# Mutants of a minibinder against BolA-like protein 2

The target was BolA-like protein 2 from Protostomia.

Target sequence: MSITVEQLKTKLIDKLAATHVEIEDVSDGCGAKFVAKIVSSKFDGLSLLEQHRLVNEAIADEMNLIHSFRMKTMTPEKFAAESSK

Starting binder sequence: RIYKLPDYEGKKVYAYMEGGVFVFTLDNGEAFTTDSSYPPSEEDEENEDRPARILREEFLKLLKELQ

Predicted structure:
Amino acid sequence: MSITVEQLKTKLIDKLAATHVEIEDVSDGCGAKFVAKIVSSKFDGLSLLEQHRLVNEAIADEMNLIHSFRMKTMTPEKFAAESSK
Amino acid sequence: RIYKLPDYEGKKVYAYMEGGVFVFTLDNGEAFTTDSSYPPSEEDEENEDRPARILREEFLKLLKELQ
């Protein structure tokens, strides 16, 4: 079974109550590879390490099938501020 | 255990292993994970510089793969 962008998006929205998720499949011949931007209010008050742990925990089962995963996490407030610039 | 790696492009980089996956966290909100071929050994853990050097090499390799 292969991992899709939609499967990852659905899991992140469900587990993290993410308000904005962007995922791009950048896979090549070396395995499944994804690049993501994840926005959630659950990140508020957490260090970057803690935010990234929440993501890893949310998609732990999928991570076993992913070769490389690049992500950027932010709060809705940070995301809105970056969008207005 | 969390390892502080040498700065990358002026950004602080921290690394740790969780569930057989290396996680590299930058202080700009980005993180990278990859499956690992070469975790630091118990002997490497006893030498303060070696685990960081091993993990830095894995981080640089990962960056080339995701470019």

All structures and binding outcomes here were computed predictions, and none was tested by experiment.

## 1. Threonine 33 to isoleucine

Mutating threonine 33 to isoleucine, in the binder's third strand, increased predicted affinity. Thr33 had offered only a backbone hydrogen bond to target Phe69. Ile33 kept that bond and settled against target Met63, Phe69 and Met71, a nonpolar patch that probably suited a hydrocarbon better than a hydroxyl. Elsewhere, binder Asp49 gained a salt bridge to target Lys33, while some contacts with target His67 and Ser68 disappeared. The mutation was carried forward.

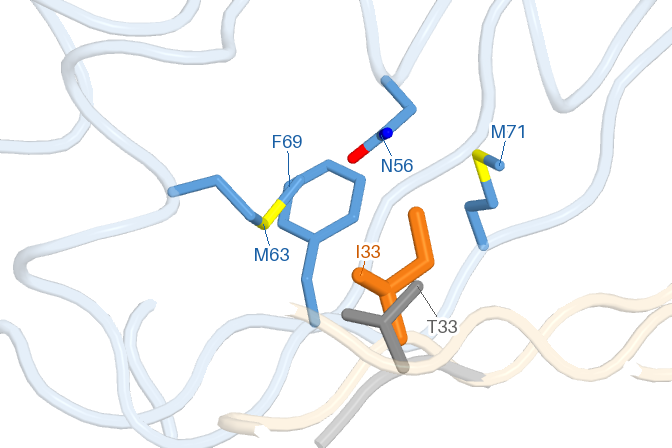
Threonine 33 to isoleucine near target Asn56, Met63, Phe69 and Met71, with the old side chain gray, the new one orange and target residues blue. In every panel, a dashed line is a polar contact in that particular model; some don't hold up in repeat predictions, and the text doesn't count them.

## 2. Tyrosine 16 to glutamate

Predicted affinity decreased with tyrosine 16 to glutamate, in the first strand. The ring had lain against target Leu49 and Arg53. Glu16 formed a salt bridge with Arg53 but left Leu49, as did binder Ile2 and Tyr14. An ion pair apparently could not make up for the lost nonpolar cover, and Tyr16 stayed.

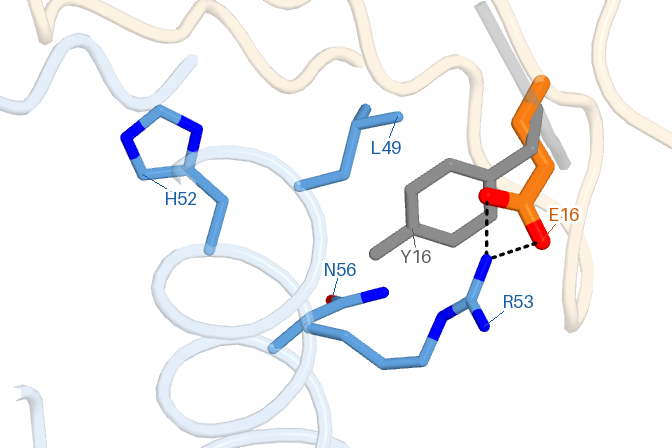
Tyrosine 16 to glutamate, with target Leu49, His52, Arg53 and Asn56.

## 3. Asparagine 28 to tyrosine

Changing asparagine 28 to tyrosine decreased predicted affinity sharply, and the mutant was dropped. Asn28, in the loop before the third strand, had only grazed target Lys72. The mutant could not be placed reliably on the target, so contacts offered no explanation. Asparagine readily adopts turn conformations, which may have mattered here.

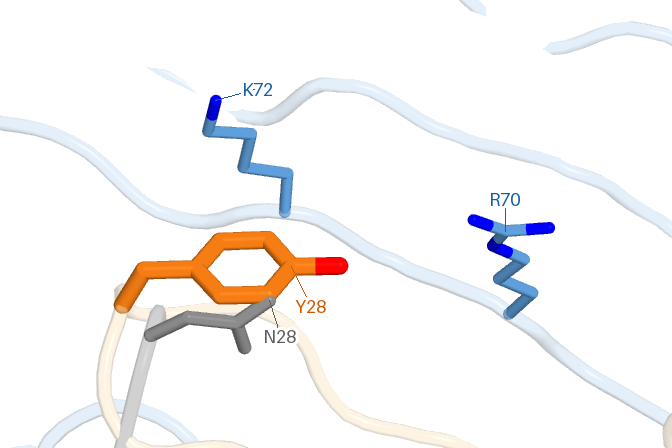
Asparagine 28 to tyrosine, with target Arg70 and Lys72.

## 4. Threonine 34 to glutamine

Threonine 34 to glutamine, in the third strand, increased predicted affinity and joined Ile33 in the best design so far. Thr34 had hydrogen-bonded to the backbone of target His67, whereas Gln34 merely brushed target Met63, His67 and Ser68. Its own contacts therefore did not explain the gain. The effect may have been indirect, since binder Ile33 now reached target Asn56, although binder Tyr16 slipped off target Leu49.

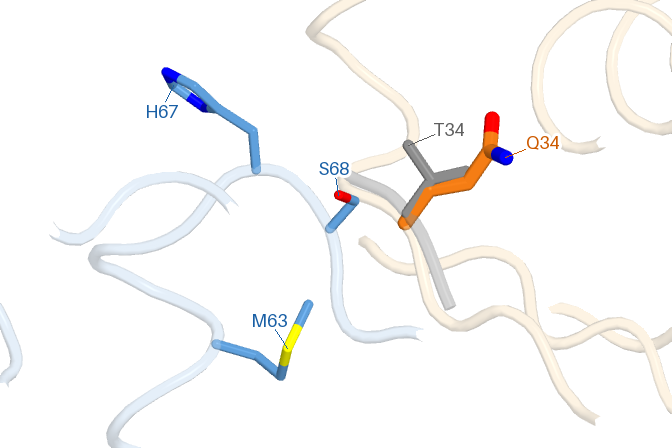
Threonine 34 to glutamine, with target Met63, His67 and Ser68.

## 5. Isoleucine 33 to phenylalanine

With isoleucine 33 changed to phenylalanine, predicted affinity decreased. The ring kept all of the isoleucine's partners and added target His52, Val55 and Ile59. However, binder Val23 lost target Asn56, and binder Tyr16 traded target Arg53 for Leu49. The extra bulk may have disturbed how the neighboring strands met the target helix. Ile33 was retained.

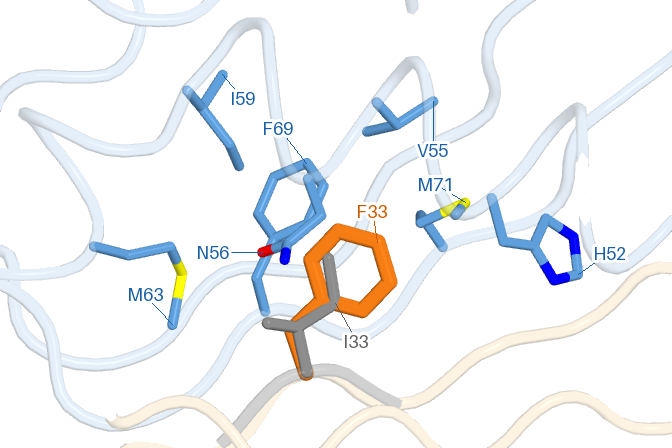
Isoleucine 33 to phenylalanine, with target His52, Val55, Asn56, Ile59, Met63, Phe69 and Met71.

## 6. Phenylalanine 32 to tyrosine

Predicted affinity was essentially unchanged by phenylalanine 32 to tyrosine, in the third strand. Both rings rested against target Arg70, and the new hydroxyl added a hydrogen bond to it. That bond may have been worth little more than the bonds to water it replaced. The binder kept Phe32.

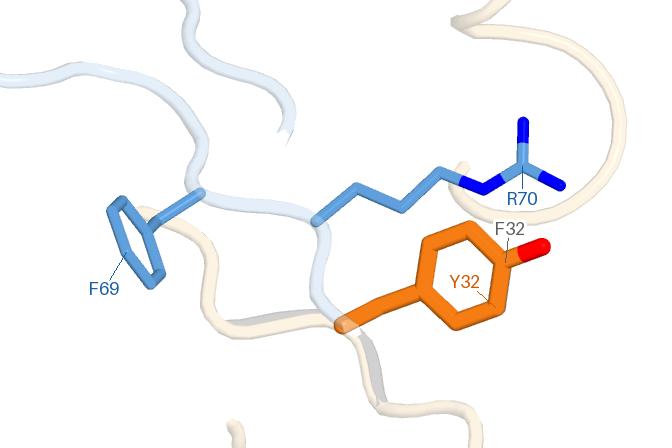
Phenylalanine 32 to tyrosine, with target Phe69 and Arg70.

## 7. Isoleucine 33 to threonine

Returning isoleucine 33 to threonine, now beside Gln34, decreased predicted affinity. Thr33 still touched target Met63 and added a side-chain hydrogen bond to the backbone of target Phe69, but the packing against target Asn56, Phe69 and Met71 was gone. Together with mutants 1 and 5, this suggested a site best filled by a medium-sized nonpolar side chain, and Ile33 remained.

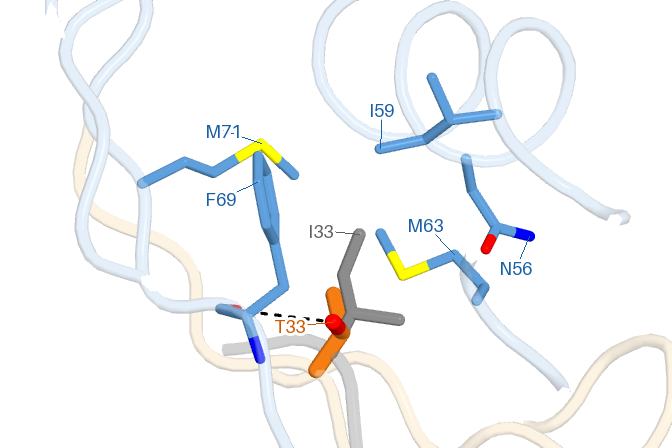
Isoleucine 33 to threonine, with target Asn56, Ile59, Met63, Phe69 and Met71.

## 8. Valine 21 to glutamine and aspartate 49 to tyrosine

Valine 21 to glutamine, in the second strand, and aspartate 49 to tyrosine, in a loop, together decreased predicted affinity. Gln21 exchanged valine's nonpolar contact with target Met63 for a hydrogen bond to its backbone. Tyr49 gave up the salt bridge to target Lys33, but lay against target Lys33, Ser68 and Arg70 and hydrogen-bonded to the target backbone at Phe34 and Arg70.

Binder Val23 also lost target Asn56, and binder Ile33 lost target Met71. Looser packing in that region may have outweighed the new contacts, but neither mutation could be blamed alone, and neither was kept.

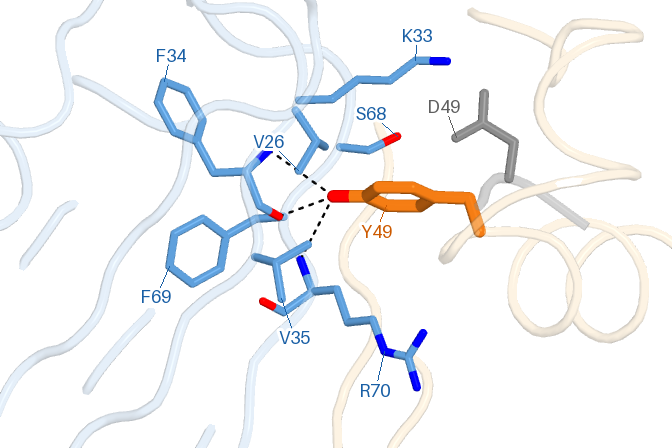
Aspartate 49 to tyrosine, with target Val26, Lys33, Phe34, Val35, Ser68, Phe69 and Arg70.

## 9. Glycine 29 to tyrosine

A large decrease in predicted affinity followed glycine 29 to tyrosine, at the start of the third strand. Gly29 had used its backbone to hydrogen-bond with target His52 and Thr73, and the mutant gave no dependable model of the complex. Such a close approach probably left no room for a ring, so Gly29 stayed.

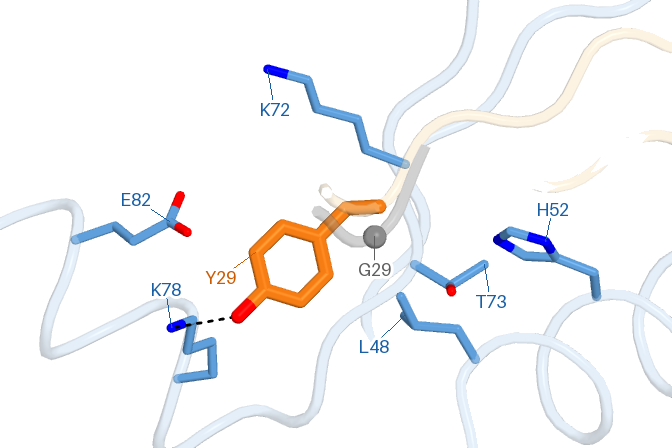
Glycine 29 to tyrosine, with target residues including Leu48, His52, Lys72 and Thr73.

## 10. Leucine 26 to valine and glutamate 45 to arginine

Combining leucine 26 to valine, in the second strand, with glutamate 45 to arginine, in the first helix, decreased predicted affinity greatly. Leu26 had only skimmed target Leu48, and Glu45 had no persistent partner on the target. The mutant's position was uncertain, and contacts did not account for the loss. Either mutation might have unsettled the binder's own fold. Both were discarded.

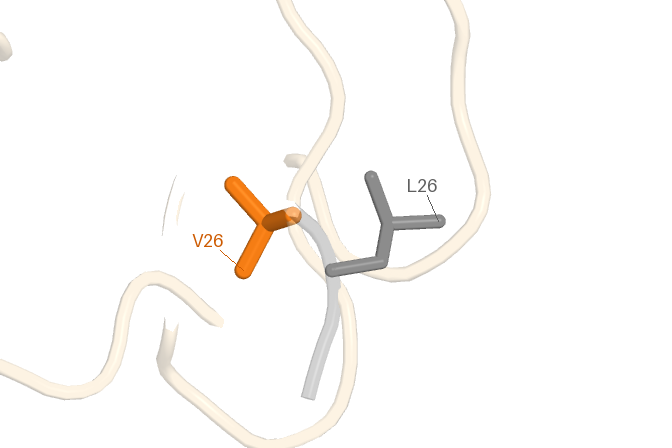
Leucine 26 to valine, with the old binder overlaid on the new pose and no target residue near enough to draw.

## 11. Glutamate 18 to lysine and threonine 25 to tyrosine

Predicted affinity decreased steeply when glutamate 18 to lysine, in the first strand, accompanied threonine 25 to tyrosine, in the second. The charge reversal removed the salt bridge to target Arg53 and left Lys18 in marginal contact with target Glu57. Tyr25 still met target Leu49 and His52, but lost threonine's hydrogen bond to His52 and its contact with target Leu48.

Binder Val23 and Ile33 also came away from target Asn56. The fit along the target helix seemed to have suffered, though each mutation's share was unknown, and the pair was rejected.

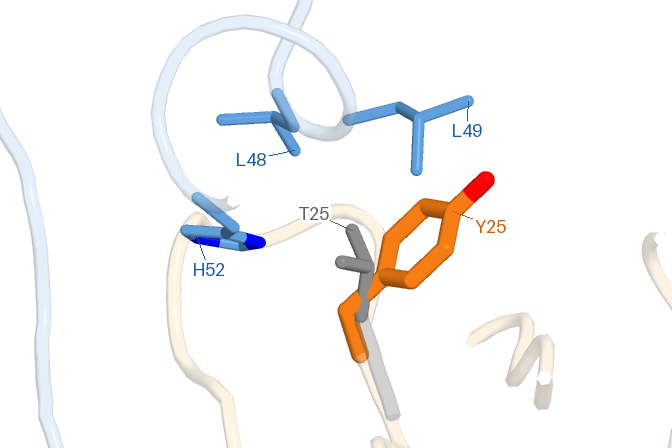
Threonine 25 to tyrosine, with target Leu48, Leu49 and His52.

## 12. Alanine 31 to serine and phenylalanine 32 to leucine

Alanine 31 to serine with phenylalanine 32 to leucine, both in the third strand, strongly decreased predicted affinity. Ala31 had nestled against target His52 and Met71 and paired with the Met71 backbone, while Phe32 had covered target Arg70. No trustworthy arrangement emerged for the mutant, which was set aside. A hydroxyl in a snug site, the loss of a flat ring against arginine, or both could have been responsible.

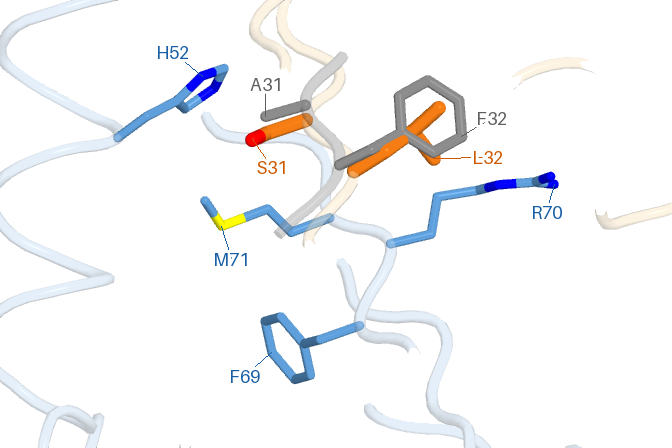
Alanine 31 to serine and phenylalanine 32 to leucine, with target His52, Phe69, Arg70 and Met71.

## 13. Tyrosine 14 to phenylalanine

Tyrosine 14 to phenylalanine, in the first strand, left predicted affinity about level and was not adopted. Either ring leaned on target Leu49, suggesting that the hydroxyl contributed little.

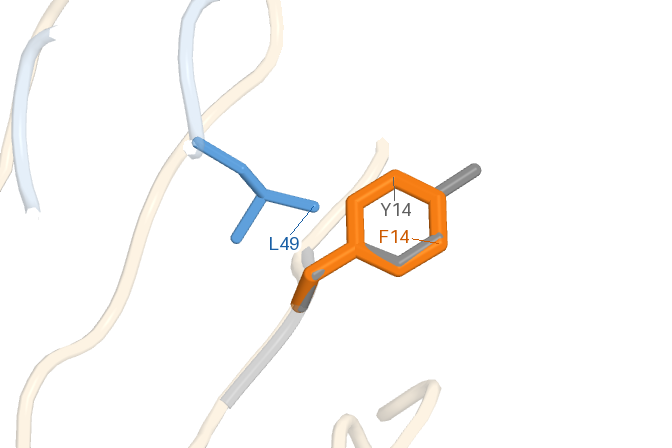
Tyrosine 14 to phenylalanine, with target Leu49.

## 14. Glutamate 48 to aspartate

Shortening glutamate 48 to aspartate, in a binder loop, made no appreciable difference to predicted affinity. Glu48 had hardly reached target Arg70, while Asp48 formed a salt bridge with it. Competition from water may have limited the value of that ion pair. Glu48 was left in place.

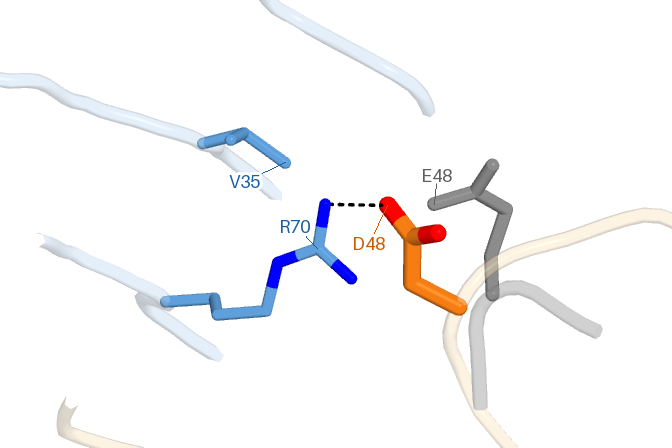
Glutamate 48 to aspartate, with target Val35 and Arg70.

## 15. Tyrosine 14 to lysine and aspartate 49 to phenylalanine

Pairing tyrosine 14 to lysine with aspartate 49 to phenylalanine increased predicted affinity, and both entered the best design so far. Lys14 lost contact with target Leu49, which binder Tyr16 picked up again. Where Asp49 had engaged only target Lys33, Phe49 spread across target Val26, Lys33, Val35, Ser68, Phe69 and Arg70. Valines and the aliphatic stems of lysine and arginine can make a good bed for a ring.

Target Lys33 lost its salt bridge to Asp49 but formed another with binder Asp44, plus a hydrogen bond with binder Ser41. These changes plausibly explained the gain, although neither mutation was tested alone.

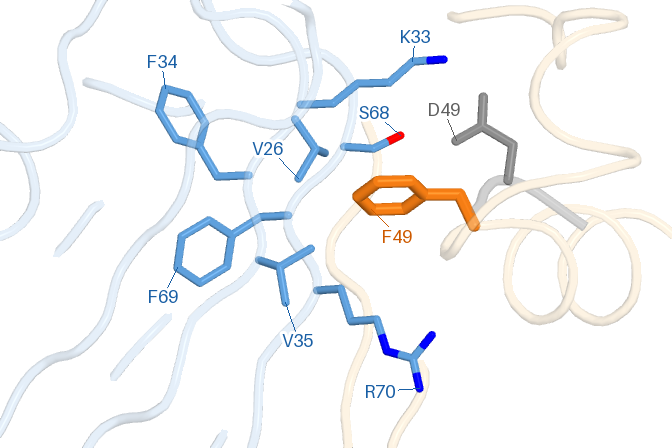
Aspartate 49 to phenylalanine, with target Val26, Lys33, Phe34, Val35, Ser68, Phe69 and Arg70.

## 16. Tyrosine 38 to glycine

Predicted affinity decreased on mutating tyrosine 38 to glycine, in the loop after the third strand. Tyr38 had rested against target His67, and glycine made no lasting contact. The missing ring, and perhaps a more flexible loop, could account for the loss. Tyr38 was kept.

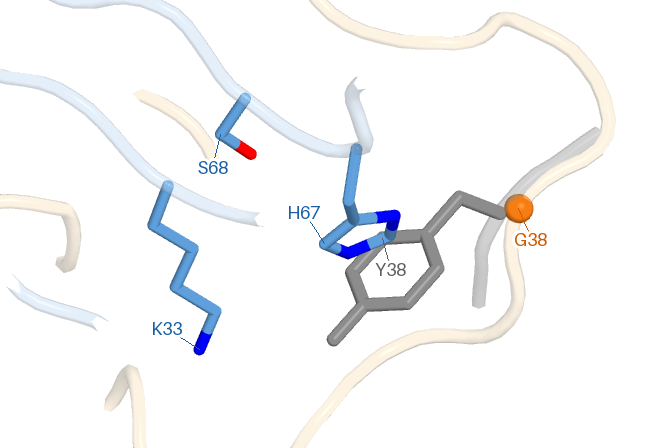
Tyrosine 38 to glycine, with target Lys33, His67 and Ser68.

## 17. Isoleucine 33 to threonine and phenylalanine 49 to aspartate

Reverting isoleucine 33 to threonine and phenylalanine 49 to aspartate caused a large decrease in predicted affinity, and neither reversion was kept. Packing at binder position 33 shrank to target Met63, and Asp49 recovered its salt bridge to target Lys33 at the cost of the ring's broad footprint. The decrease exceeded that for threonine alone in mutant 7, hinting that Phe49 also mattered, though the backgrounds differed.

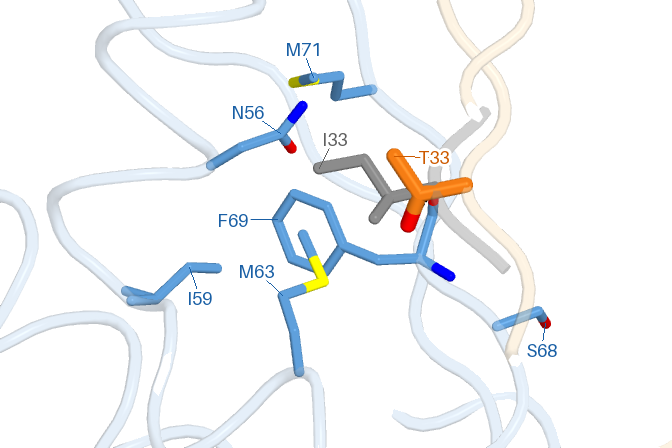
Isoleucine 33 to threonine, with target Asn56, Ile59, Met63, Ser68, Phe69 and Met71.

## The resulting design

The best design overall was mutant 15, with predicted affinity far above that of the start. It carried tyrosine 14 to lysine, threonine 33 to isoleucine, threonine 34 to glutamine and aspartate 49 to phenylalanine, and its interface was modelled with confidence.

Final binder sequence: RIYKLPDYEGKKVKAYMEGGVFVFTLDNGEAFIQDSSYPPSEEDEENEFRPARILREEFLKLLKELQ

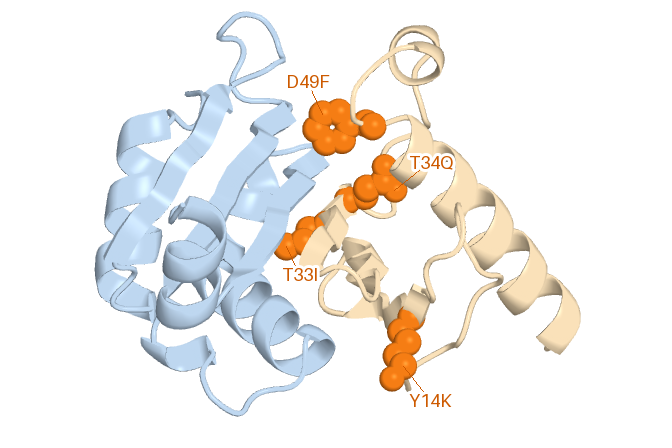
The whole final complex, with the target pale blue, the binder pale orange and side chains that differ from the start as orange spheres.

## What this target wants from a binder

The predictions favored a binder strand whose backbone at positions 29, 31, 33 and 35 paired with target Thr73, Met71, Phe69 and His67. Along it they favored glycine at 29, and isoleucine at 33 over threonine or phenylalanine. Alanine at 31 with an aromatic ring at 32 fared better than serine with leucine, and glutamine beat threonine at 34 for unclear reasons.

Against the target helix, the preferred binder had tyrosine at 16 over target Leu49 and Arg53, an acid at 18 facing Arg53, and threonine at 25 bonded to target His52. Elsewhere it had valine at 21 against target Met63, a ring at 38 against target His67, and phenylalanine at 49 on the target sheet. The evidence for binder positions 18, 21, 25, 31 and 49 came only from double mutants.

The predictions disfavored tyrosine at binder positions 28 and 29, and trading well-fitted nonpolar contacts for polar ones. An added hydrogen bond or salt bridge to target Arg70 brought no clear predicted benefit.